A serine in a helix, hydrogen-bonded by two binder side chains at once, distinguishes this site on a gammaproteobacterial LysR family transcriptional regulator. The binder is a nanobody. All structures and outcomes here are predictions, with no affinity measurements behind them.

Target: MSSKKILQEPAARYFLEVVRSGSISEAASRLNVASSAISRQIAKLEASLDTLLFERTARGMQPSAAGELLAAYALRVQMDSDRLFR

Starting nanobody: QVQLVESGGGLAKPGGSLRLSCVATGTISSIDAMGWYRQAPGKDRELVAEIESNGRIFYADSVKGRFTISRDDAKNAVYLQMSDLKSEDTAVYYCNILLSPDGRTSLGDQMYWGQGTRVTVSS

The two are predicted to dock like this:
Amino acid sequence: MSSKKILQEPAARYFLEVVRSGSISEAASRLNVASSAISRQIAKLEASLDTLLFERTARGMQPSAAGELLAAYALRVQMDSDRLFR
Amino acid sequence: QVQLVESGGGLAKPGGSLRLSCVATGTISSIDAMGWYRQAPGKDRELVAEIESNGRIFYADSVKGRFTISRDDAKNAVYLQMSDLKSEDTAVYYCNILLSPDGRTSLGDQMYWGQGTRVTVSS
């Protein structure tokens, strides 16, 4: 029994929006969800992967090395999904 | 390092009102959001309402028009006025705060939860 998916909705959408906007509050506004809902989903991802996905820098919330890998994966899944439903 | 103290729960009849309070104490640098979650027996914890530092307010659809969230920044407090209570509002209500992330800190380390206050709505 290991069909558990690490990057399921809504986590994928929330995670990618933070990557795009560089801000949890901006991502929350754009997605029309609570900021804590986004933070909870990302914290669950971090716990599942046992690693940080973001760090705060002078330019805002930036993906860590692991975050960059997860973003590339999530974008690839999103693009493949878009092609299947065209 | 941060402690959340909730109060105001209890027993109510359908159509009644309750006011929940939560005060954050300890070393608090910057609060991004304050809010309330609830968990009924056998169900997942769900967001009820949240107020962000920029003033944006979010309500779950099930409580819109019946519940009002507010805050007192001088006290680091958040309140939930619950009106027109229904049996499906029966749950343990948890105060939640989200501090601003800093450096290389896990987002889970920036979220704090209260111990919960029980709300029971029954005839």

Numbering is sequential along each chain, not by an antibody scheme. Initially, framework Tyr37 and CDR2 Glu50 hold that serine, target Ser36, while CDR3 reaches target Ile24, Ile42 and Met61. All mutations are in the binder, and each mutant is compared with its parent, the best design so far.

## I57L+P101R+D102R

CDR2 Ile57 has no steady contact; in CDR3, Pro101 rests on target Met61 and Asp102 grazes target Arg56. The mutant ranks better and becomes the parent. Arg102 lies against target Thr57 and Ala58, while binder Ser100 and Arg104 gain contacts nearby. Leu57 and Arg101 touch little, so the loop's broader reach may explain the gain.

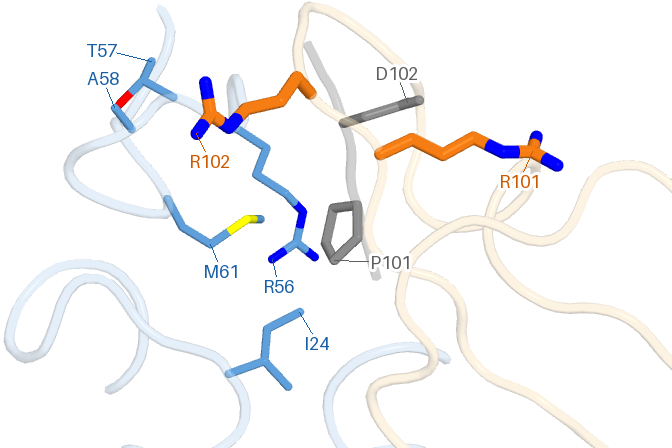
P101R+D102R near target Arg56, Thr57, Ala58 and Met61, with old side chains gray, new ones orange and target residues blue. Only one of the repeated predictions is pictured each time, with dashes for its possible hydrogen bonds; a bond that most other predictions lack is treated as absent in the text.

## R56Y+G103I

CDR2 Arg56 contacts target Ala28 and Ser29 and hydrogen-bonds to the Val33 backbone; CDR3 Gly103 pairs backbones with target Arg56. The mutant is far inferior by the score and is dropped. No reliable binding mode emerges, possibly because both hydrogen bonds are disturbed.

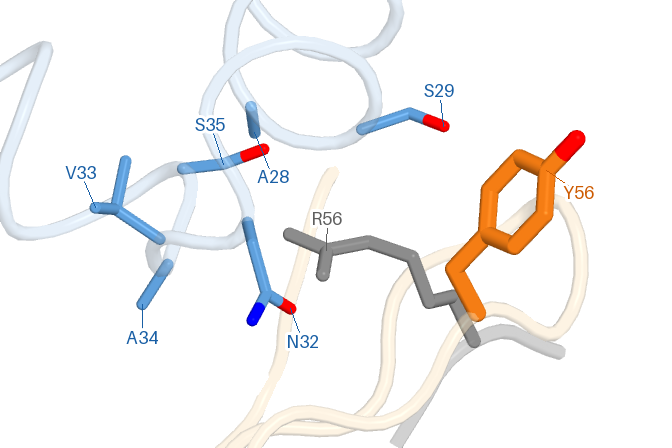
R56Y near target Ala28, Ser29 and Val33.

## R101L+L107F

Arg101 skims target Arg56, while CDR3 Leu107 sits against target Ile24, Ile42 and Met61. The ranking is essentially unchanged, and the parent stays. Leu101 meets target Met61, and Phe107 adds target Ser39, Ala43 and Phe54. Binder Asp32 and Ser100 lose hold of target Arg56, perhaps offsetting those gains.

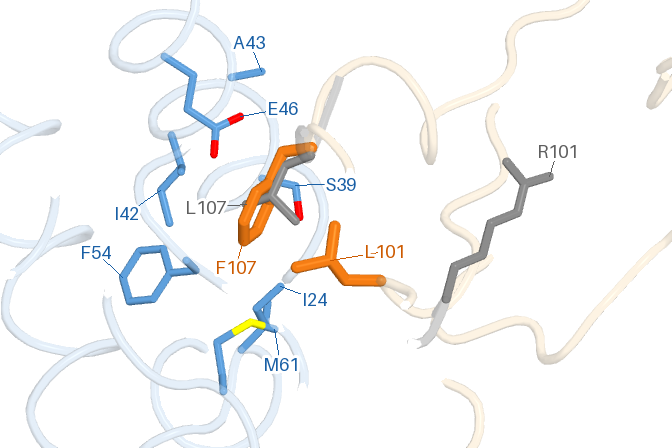
R101L+L107F near target Ile24, Ile42, Phe54 and Met61.

## S100L+R102M

Ser100 touches target Arg56, and Arg102 touches target Thr57 and Ala58. The modelled interface improves, making this the parent. Leu100 adds target Ile24 and a backbone hydrogen bond to target Arg56, while Met102 covers target Arg56 and Thr57. Nonpolar chains plausibly suit the arginine's aliphatic stem, though neither mutation is tested alone.

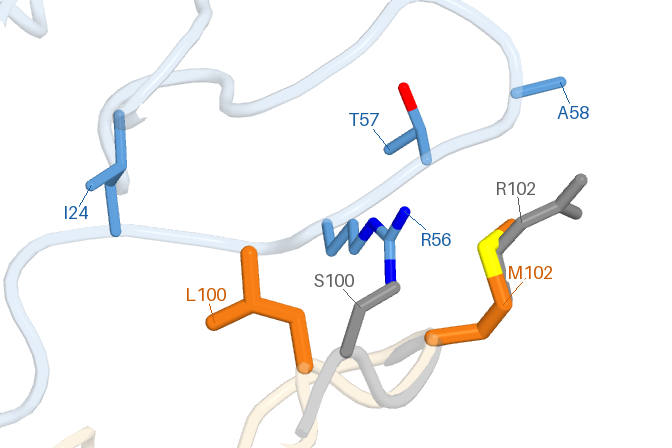
S100L+R102M near target Ile24, Arg56 and Thr57.

## G103A+R104I

Gly103 makes its backbone bond to target Arg56, and Arg104 forms a salt bridge with target Glu55. By the model, this mutant is much less likely to bind, and it is discarded. Both interactions vanish, with Ile104 only brushing target Leu52. The loop may need glycine's conformational freedom, arginine's charge, or both.

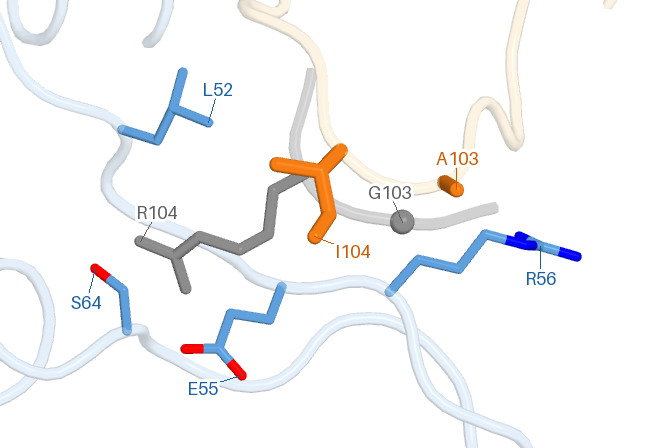
G103A+R104I near target Leu52, Glu55 and Arg56.

## L107F+G108A

Leu107 now contacts target Ile24, Ile42 and Ala43, which neighbouring Gly108 barely reaches. The mutant is superior by the score and is carried forward. Phe107 adds target Ser39, Phe54 and Met61 and retains the backbone bond to target Glu46. The ring probably fills this hydrophobic pocket better, although it brought no net gain alongside R101L. Ala108 adds no contact but might stiffen the loop.

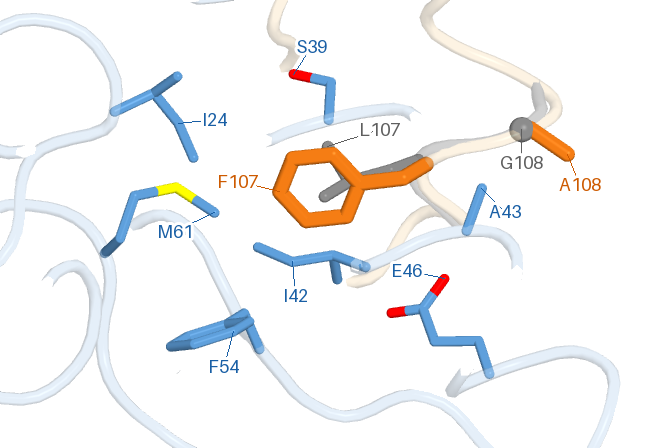
L107F+G108A near target Ile24, Ile42, Ala43, Phe54 and Met61.

## E50K+R104Y

Glu50 hydrogen-bonds to the backbone of target Ser35 and Ser36 and to the Ser36 side chain; Arg104 leans on target Glu55. The mutant ranks far worse and is rejected. Its placement is uncertain. Lysine cannot accept hydrogen bonds as glutamate does, a likely contributor.

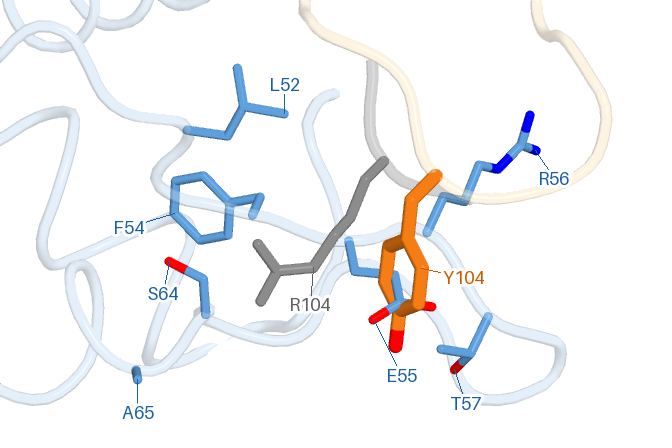
R104Y, overlaid on the parent's pose, near target Leu52, Phe54 and Glu55.

## E50S+M111Q

Glu50 grips the two target serines, and CDR3 Met111 lies on target Ser39 and Arg40. The modelled interface deteriorates, so the parent remains. Gln111 keeps those contacts and hydrogen-bonds to target Ser39, but Ser50 scarcely reaches target Ala34. Serine appears too short to replace glutamate.

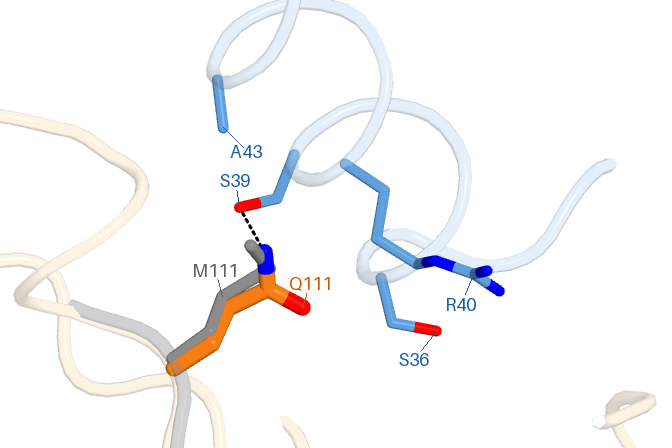
M111Q near target Ser39 and Arg40.

## F58H+L100P+S106T

CDR2 Phe58 covers target Val33 and Ala34, Leu100 contacts target Ile24 and Arg56, and CDR3 Ser106 grazes target Glu46 and Leu52. This combination ranks worse and is set aside. His58 preserves its contacts and Thr106 settles on target Leu52, but Pro100 and binder Met102 disengage. Proline, lacking an amide hydrogen, may disrupt the loop's backbone bonding.

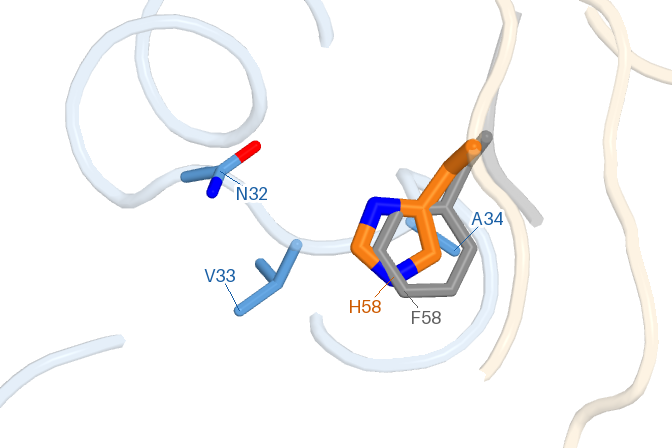
F58H near target Val33 and Ala34.

## N54V+R56P+A108E

In CDR2, Asn54 hydrogen-bonds to target Ser25 and Arg56 to target Val33; Ala108 skims target Ala43. The score places the mutant far below the parent, which stays. Val54 and Pro56 make no lasting contacts, Glu108 gains none, and binder Leu100 loosens. Removing CDR2's hydrogen-bonding side chains is a plausible cause.

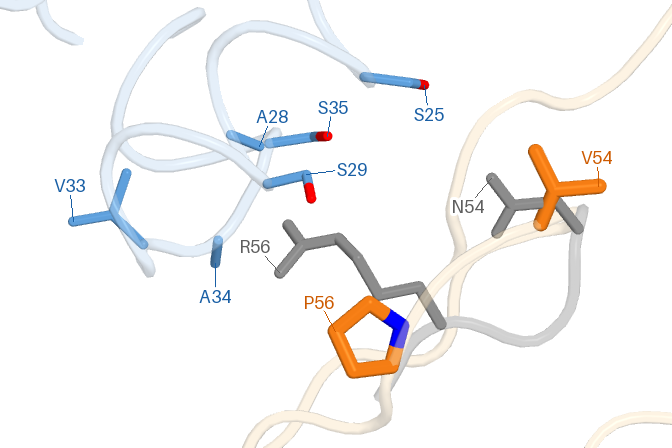
N54V+R56P near target Ser25, Ala28, Ser29 and Val33.

## E50S+F107Y

Glu50 bonds to target Ser35 and Ser36, and Phe107 occupies the hydrophobic pocket. Binding is much less likely by the model, and neither mutation is kept. Ser50 again loses the hydrogen bonds, while Tyr107 retains every pocket contact. The larger drop than with E50S+M111Q could reflect a poorly accommodated hydroxyl, but contacts alone do not explain it.

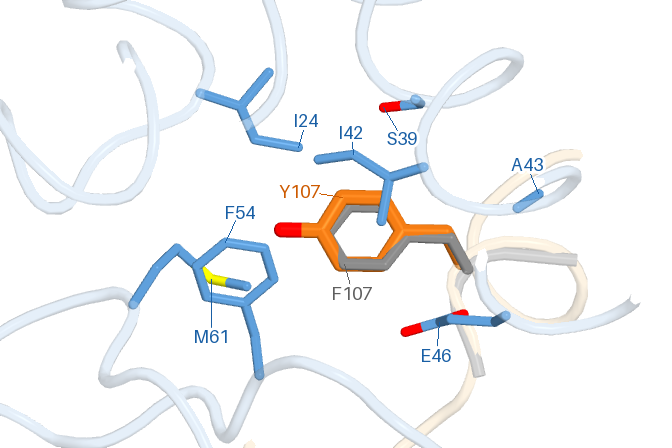
F107Y near target Ile24, Ile42, Phe54 and Met61.

## L98Y+L100D

CDR3 Leu98 lightly touches target Ile24, Ser35 and Ser39, while Leu100 spans target Ile24 and Arg56. The modelled interface deteriorates sharply, leaving the parent in place. Tyr98 contacts target Ser39, and Asp100 trades target Ile24 and its backbone bond for a salt bridge to target Arg56. Framework Trp113 leaves target Arg40, suggesting a shift that the new charge pair cannot offset.

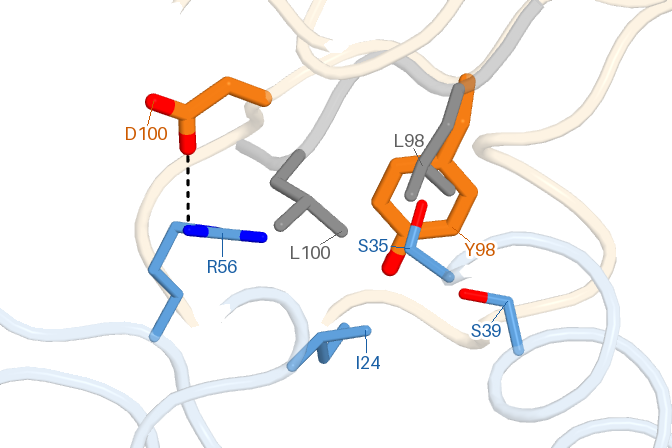
L98Y+L100D near target Ile24, Ser39 and Arg56.

## E50Y+R56Y

Binder Glu50 and Arg56 both hydrogen-bond to backbone in the target's Val33–Ser36 stretch. The mutant is markedly inferior by the score and goes no further. Tyr50 rests on target Ala34 and Ser36, and Tyr56 bonds to target Asn32 instead. The lost backbone bonds probably outweigh these contacts.

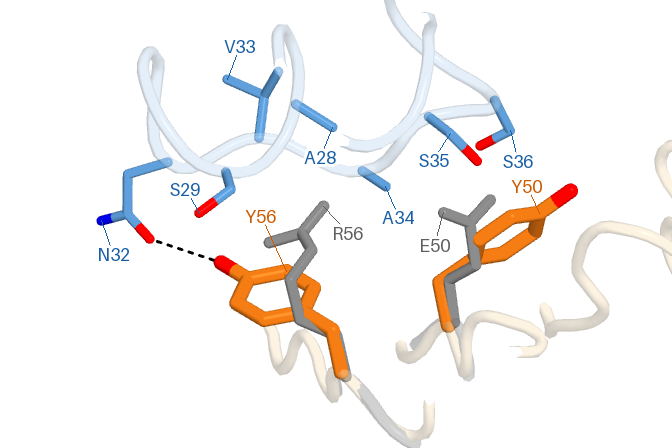
E50Y+R56Y near target Asn32, Val33, Ala34 and Ser36.

## E50F+R56F+R104Y

Binder Glu50 and Arg56 supply those same backbone bonds, and Arg104 contacts target Glu55. Against the parent, which is retained, the mutant ranks far worse. Tyr104 hydrogen-bonds to target Glu55 and adds target Leu52, Phe54 and Ser64. Both phenylalanines touch the target, but their inability to form side-chain hydrogen bonds may mask any benefit from Tyr104.

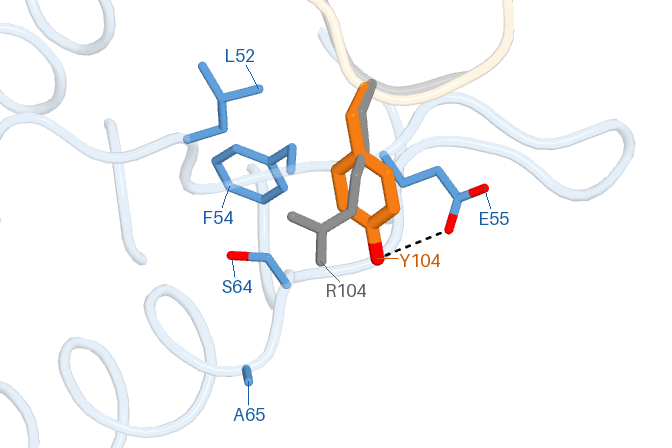
R104Y near target Leu52, Phe54, Glu55 and Ser64.

## N54K+L100I

Asn54 bonds to target Ser25, and Leu100 contacts target Ile24 and Arg56. The two designs score about level, so the parent stays. Lys54 has no steady partner, and Ile100 keeps only its packing against target Arg56. The Ser25 bond thus seems dispensable, and another bulky aliphatic residue appears acceptable at position 100.

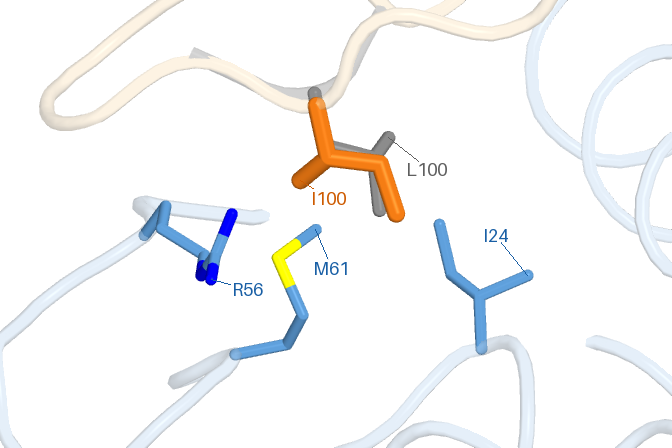
L100I near target Ile24 and Arg56.

## L100A+F107N

Leu100 and Phe107 both contact target Ile24, with Phe107 also reaching target Phe54 and Met61. The model rates binding far less likely, and the mutant is dropped. Ala100 hardly touches target Arg56. Asn107 hydrogen-bonds to target Ser39 but loses target Ile24, Phe54 and Met61, so reduced hydrophobic burial is the likely cost.

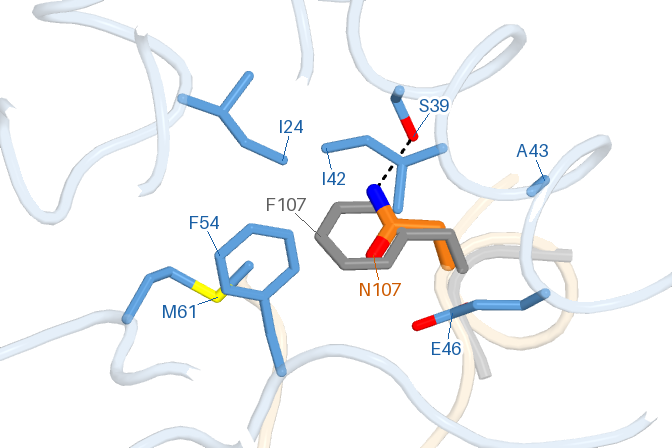
F107N near target Ile24, Ser39, Phe54 and Met61.

## F107V+A108H

Phe107 fills the pocket, and Ala108 skims target Ala43. The mutant ranks much worse and is not adopted. Val107 keeps the backbone bond to target Glu46 but misses target Ile24, Ala43, Phe54 and Met61, while His108 makes only glancing contacts. Hydrophobicity without sufficient size appears inadequate here.

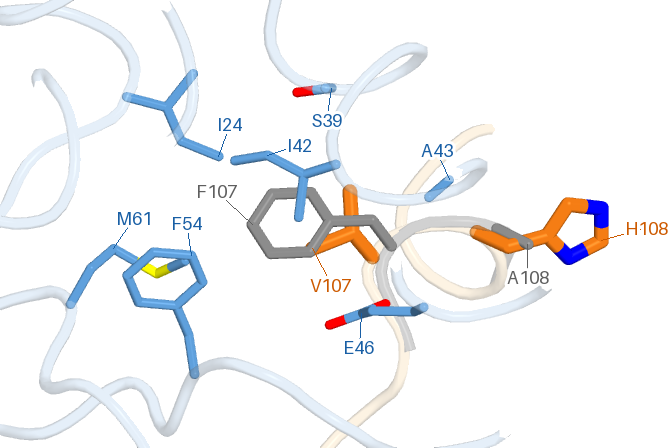
F107V+A108H near target Ile42, Ala43, Glu46 and Phe54.

## Overall result

The best design is the L107F+G108A mutant, carrying I57L+S100L+P101R+D102M+L107F+G108A relative to the start. It ranks far better than the starting nanobody, and its interface is predicted with confidence.

Final nanobody: QVQLVESGGGLAKPGGSLRLSCVATGTISSIDAMGWYRQAPGKDRELVAEIESNGRLFYADSVKGRFTISRDDAKNAVYLQMSDLKSEDTAVYYCNILLLRMGRTSFADQMYWGQGTRVTVSS

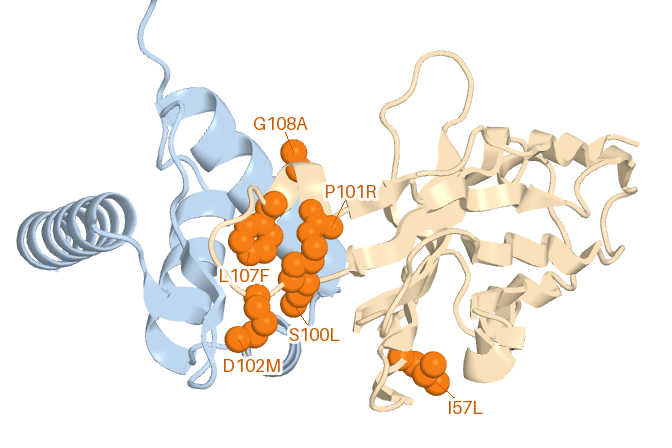
The final complex, with the target pale blue, the binder pale orange and side chains differing from the start as orange spheres.

## What the target favors

The predictions favor a polar grip on the target's Val33–Ser36 stretch, with glutamate at binder position 50 and arginine at 56, supported by Tyr37, Glu52 and Phe58. They favor phenylalanine at 107 for the pocket formed by target Ile24, Ile42, Phe54 and Met61. Along the target's Glu55–Thr57 strand, they favor leucine or isoleucine at 100, methionine at 102, glycine at 103 and arginine at 104. Binder Met111 and Trp113 cover target Arg40, while position 54 seems permissive.

Because mutations come in groups, individual effects remain inferences. With that caveat, the predictions argue against replacing binder Glu50 or Arg56, even with aromatics that preserve packing. They also disfavor small or polar residues at 107, added bulk at 103, and proline, aspartate or alanine at 100.